Researcher: The target is an ArsR family transcriptional regulator from Nitratireductor: MNEADIFKALADPTRRQMLERLSGGERNATELREGLAMSQPAVSQHIAVLRGAGLIEEEKSGRQMRYRIRADGMAPVVDWLTRYRGFWPERVERLKTLLREMDQ

The starting minibinder is: DEKDLLRQLIEIMEQLDKRSDKVGKSGTVSASYIKYILRYIAIMAEFLDENGEEIFESENKDSIVDEIIEKFEKKKDR

Modeller: Every structure here, and every gain, loss or tie, is a computational estimate rather than a measurement.

Researcher: Does predicted binding rise after the binder swaps Y40Q and E57R?

Modeller: No, it falls sharply, so the starting design remains our reference. Y40 rests against target W80 and W88, and E57 forms a salt bridge with target K8. Losing an aromatic ring and reversing a charge could both hurt, but the mutant cannot be placed reliably enough to tell.

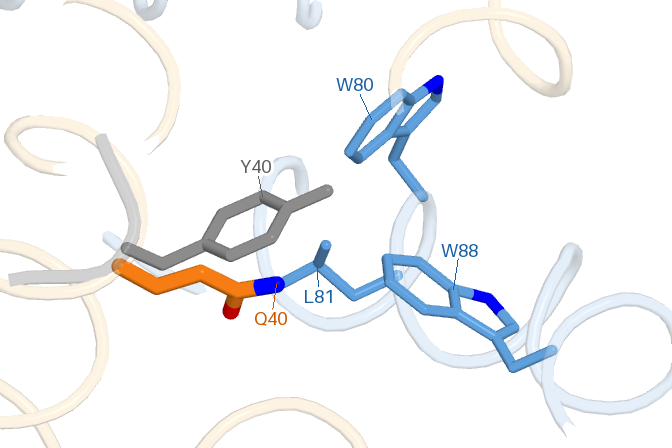
Y40Q beside target W80, L81 and W88, with the old side chain gray, the new one orange and target residues blue. Throughout, dashed lines are the polar contacts of just the one model drawn; some don't hold up in repeat predictions, and the text doesn't count them.

Researcher: Were the binder to carry K3R, how would it fare?

Modeller: Likely on par with the reference. Arginine keeps lysine's positive charge, its salt bridge to target D103 and its packing against L99 and M102. Ties are not carried forward.

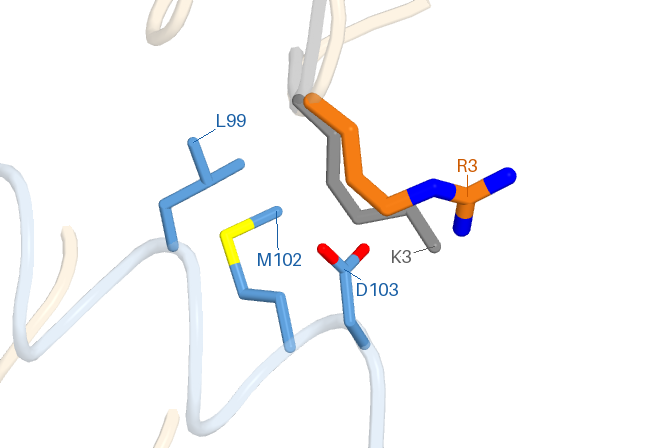
K3R beside target L99, M102 and D103.

Researcher: Does the mutant with G27A and A42K lose affinity?

Modeller: No, predicted affinity is preserved. Loop position 27 only grazes the target either way, and K42 lies against target R16 as alanine does. Lysine's flexibility may keep the two positive charges apart.

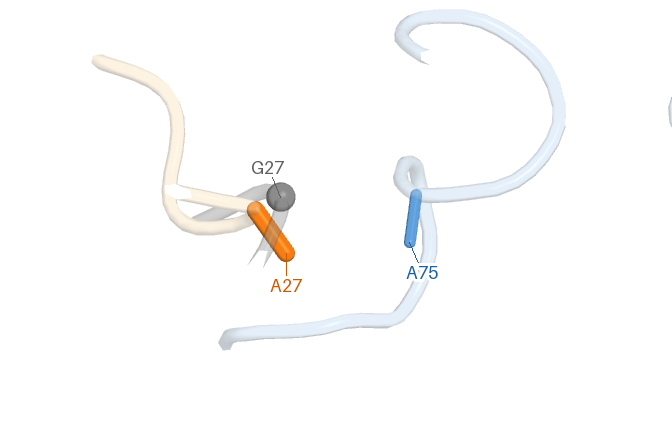
G27A beside target A75.

Researcher: How would binding shift if the binder took on L16K?

Modeller: It is not expected to shift. Leucine packs against target L81 and W88, whereas lysine just brushes R85. Binder I37 picks up contact with target L81, which may compensate.

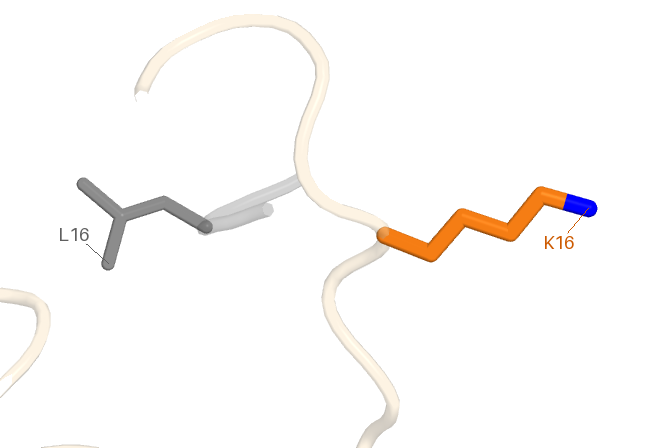
L16K with the old binder laid onto the new pose and no target residue near enough to draw.

Researcher: How do Y40L and F56L affect the favourability of binding?

Modeller: It is predicted to be unaffected. The leucines give up most of the packing of Y40 on target W80 and W88, and of F56 on target F7 and A11. New contacts elsewhere, including binder L38 with target L19, may offset that.

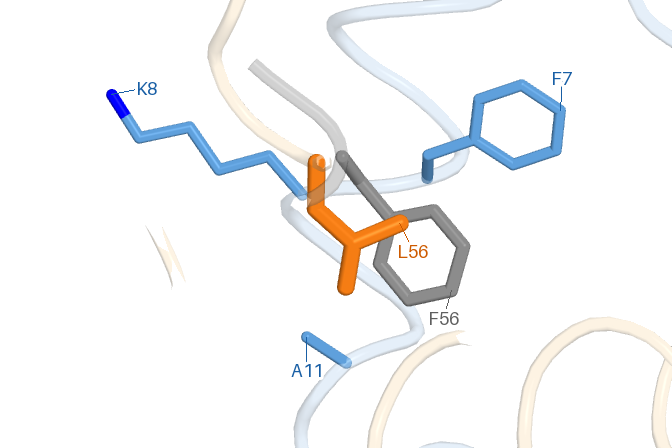
F56L beside target F7, K8 and A11.

Researcher: Does binding rise after K3R with E73D?

Modeller: No, predicted binding stays flat. R3 again keeps lysine's contacts. The shorter D73 retains the salt bridge to target R94 but no longer reaches L98, a contact that seems dispensable here.

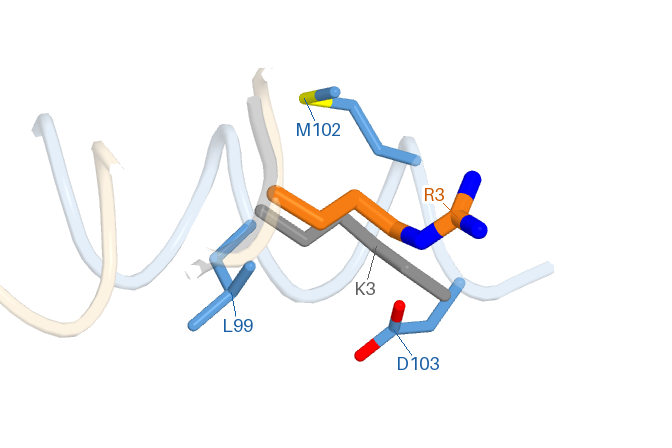
K3R beside target L99, M102 and D103.

Researcher: How would a binder carrying D17Q and S58E fare?

Modeller: Likely better, and this mutant becomes the reference. Position 17, in the first helix, trades a salt bridge with target R85 for a hydrogen bond to its backbone and packing against R85 and W88. Position 58 goes from no steady contact to skimming target A4. Glutamine's longer reach is a plausible explanation, though the swaps are not separated here.

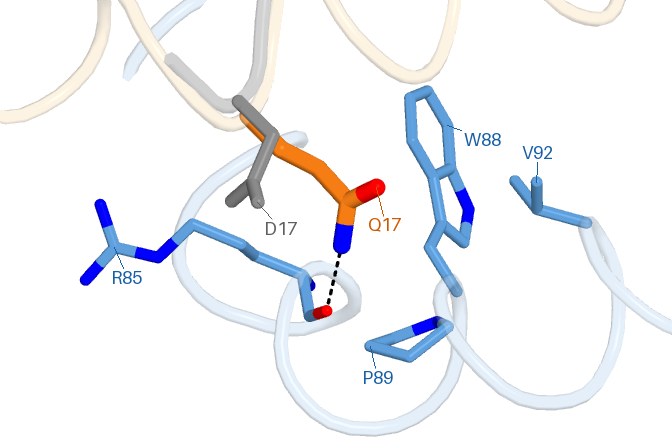
D17Q beside target R85, W88, P89 and V92.

Researcher: Does the mutant with A42G and F56L lose affinity?

Modeller: No, modelled affinity holds. Without alanine's methyl group, position 42 hardly meets target R16. L56 lies against target F7 and K8 instead of F7 and A11, so a smaller hydrophobic side chain seems adequate in this combination.

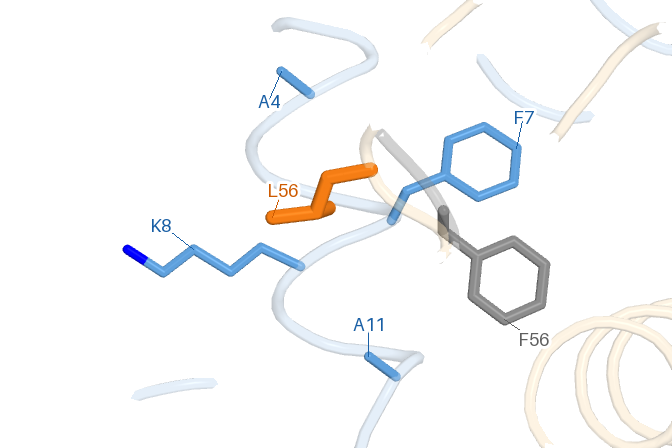
F56L beside target A4, F7, K8 and A11.

Researcher: How would binding shift with L6W?

Modeller: It is predicted to weaken greatly. Leucine touches target M102, while tryptophan also reaches L95, L98 and L99. Those added contacts do not explain the loss, though the bulky ring may fit poorly between the helices.

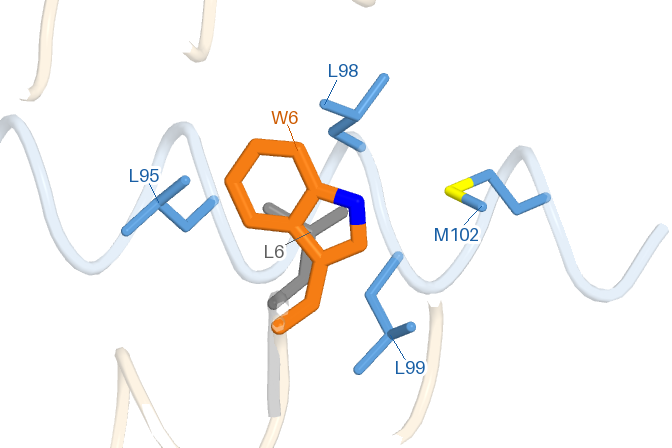
L6W beside target L95, L98, L99 and M102.

Researcher: What does M13I do to the favourability of binding?

Modeller: It goes up in the prediction, and M13I joins the reference. Both side chains sit against target W88 and V92, but the stiffer, branched isoleucine may seat the helix better. Binder L6 gains target L98 and L99, and binder T28 hydrogen-bonds to the backbone of target A71. In exchange, binder L16 leaves target W88, and Q17 loses its backbone hydrogen bond to the target.

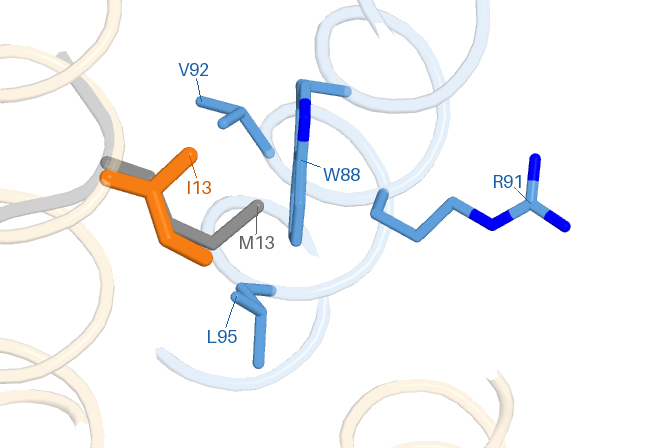
M13I beside target W88, R91, V92 and L95.

Researcher: Does binding rise after K61V and F72L?

Modeller: No, predicted binding falls. V61 adds packing against target F7 and W80 and removes a positive charge near R83, but forfeits the salt bridge to target E3. L72 keeps phenylalanine's contact with target L98. The lost bridge may matter, but neither swap is isolated.

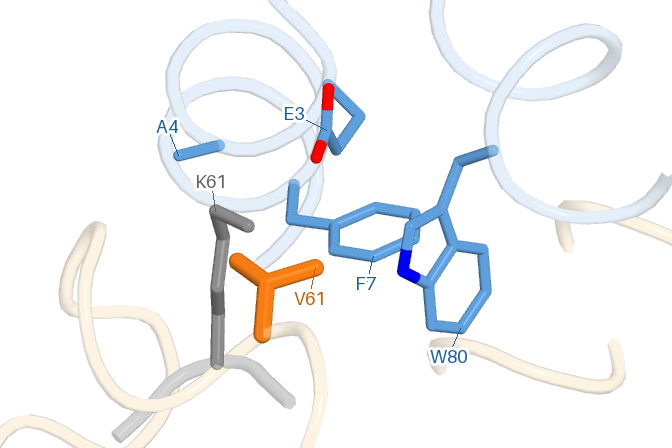
K61V beside target E3, A4, F7 and W80.

Researcher: Were K61V paired with F56L instead, how would the binder fare?

Modeller: Likely worse than the reference. V61 again trades the bridge to target E3 for contact with F7 and W80. F56 covers target F7, K8 and A11, while L56 merely grazes K8. Two losses sharing K61V suggest lysine is useful, without proving it.

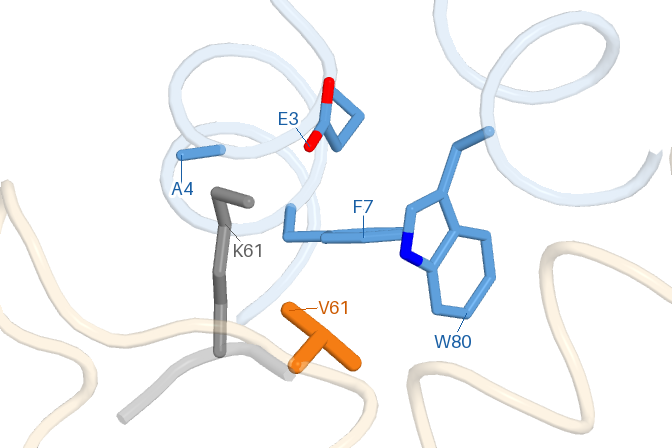
K61V beside target E3, A4, F7 and W80.

Researcher: Does the A45F mutant lose affinity?

Modeller: Yes, computed affinity drops. The ring keeps alanine's contact with target A11 and adds L10, but binder V23 loses target V78, and binder I37 shifts from target V77 to L81. Extra bulk on the second helix may disturb the wider fit.

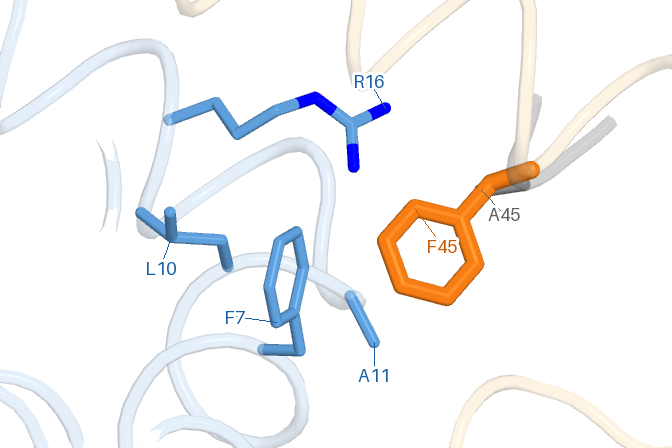
A45F beside target F7, L10, A11 and R16.

Researcher: How would binding shift with E54D and F56L?

Modeller: It is expected to weaken. Neither acid at 54 touches the target steadily, and L56 keeps target K8 while losing F7 and A11. Since F56L also appears in neutral mutants, the cost may depend on D54 or on the changed reference.

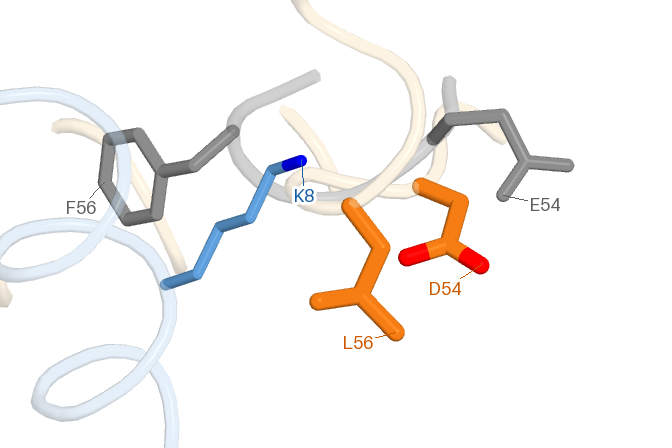
F56L and E54D with target K8, the old binder laid onto the new pose.

Researcher: How is the favourability of binding affected by K35N?

Modeller: It is essentially unchanged in the prediction. Lysine lies against target E20 without forming a salt bridge, and the shorter asparagine only skims E20 and S23. That packing apparently contributes little.

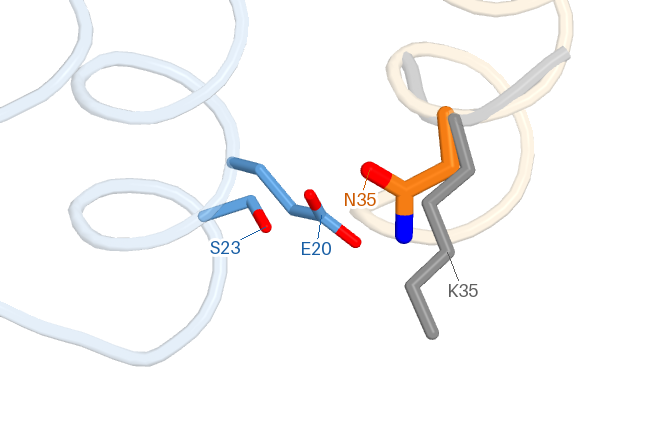
K35N beside target E20 and S23.

Researcher: Does binding rise after Q17D?

Modeller: No, predicted binding falls steeply. Glutamine packs against target W88, whereas aspartate scarcely reaches it and does not recover its original salt bridge to target R85. This lone reversal supports Q17's importance in the present reference, perhaps because a longer, neutral side chain suits the aromatic surface.

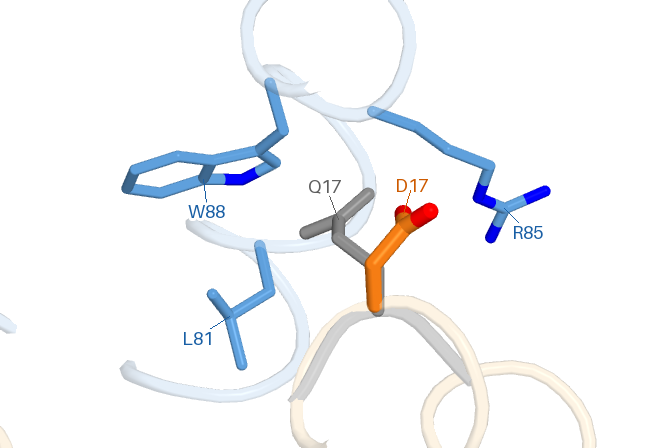
Q17D beside target L81, R85 and W88.

Researcher: Were the binder to carry L48F, how would it fare?

Modeller: Likely far worse than the reference. Neither side chain makes lasting contact with the target, so the effect seems indirect. Binder L6 loses target L98 and L99, and binder A45 loses target A11, possibly because the ring upsets the binder's own packing.

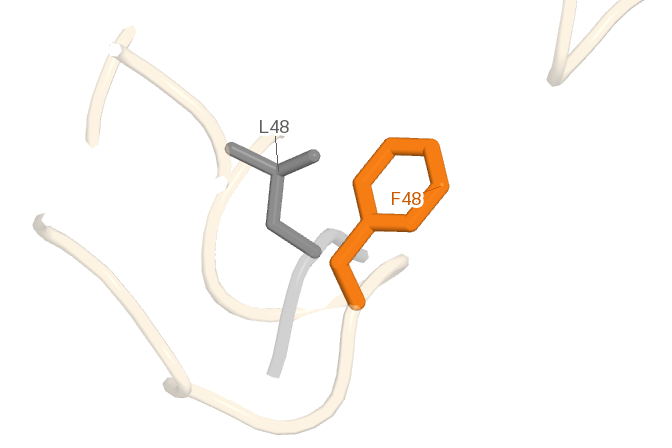
L48F, with no target residue near enough to draw.

Researcher: Which design comes out best overall?

Modeller: The one carrying M13I, D17Q and S58E, predicted to be far better than the start, with a confidently modelled interface: DEKDLLRQLIEIIEQLQKRSDKVGKSGTVSASYIKYILRYIAIMAEFLDENGEEIFEEENKDSIVDEIIEKFEKKKDR

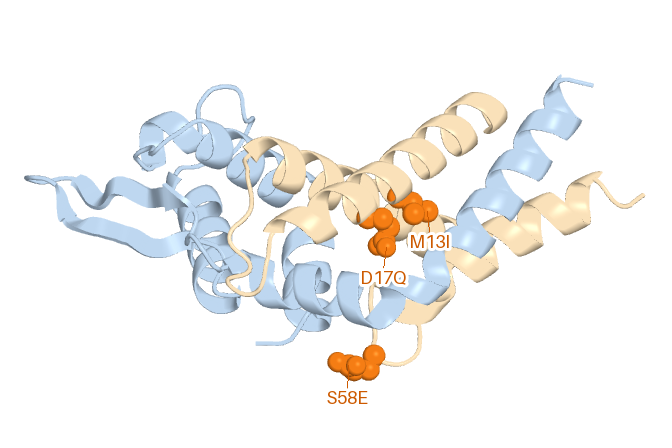
The whole final complex, with the target pale blue, the binder pale orange and side chains differing from the start as orange spheres.

Researcher: What does this target want from a binder?

Modeller: The predictions favour a moderately sized hydrophobic face edged by complementary charges. The clearest preferences are isoleucine at binder position 13, against target W88 and V92, and glutamine over aspartate at 17, also against W88. On the same helix, binder L6, L9 and I10 cover the target's stretch from L95 to M102.

On the second helix, binder I34, I37, L38 and I41 meet target M74, V77, L10 and F7, though no swap tests them. Binder Y40 meets target W80 and W88, and loop residue F56 covers target F7 and A11. Keeping both hydrophobic looks prudent, although the evidence comes from paired swaps.

Around that face, the modelled salt bridges use positive binder residues at 3, 61 and 76 for target D103, E3 and E101, and acids at 14, 57, 66 and 73 for target K96, K8, R91 and R94. Swaps that preserve charge are tolerated at 3 and 73.

The predictions disfavour large aromatics at binder positions 6, 45 and 48, the pairing of Y40Q with E57R, and both mutants containing K61V. They favour side chains that fit the existing packing over bulkier ones that simply touch more of the target.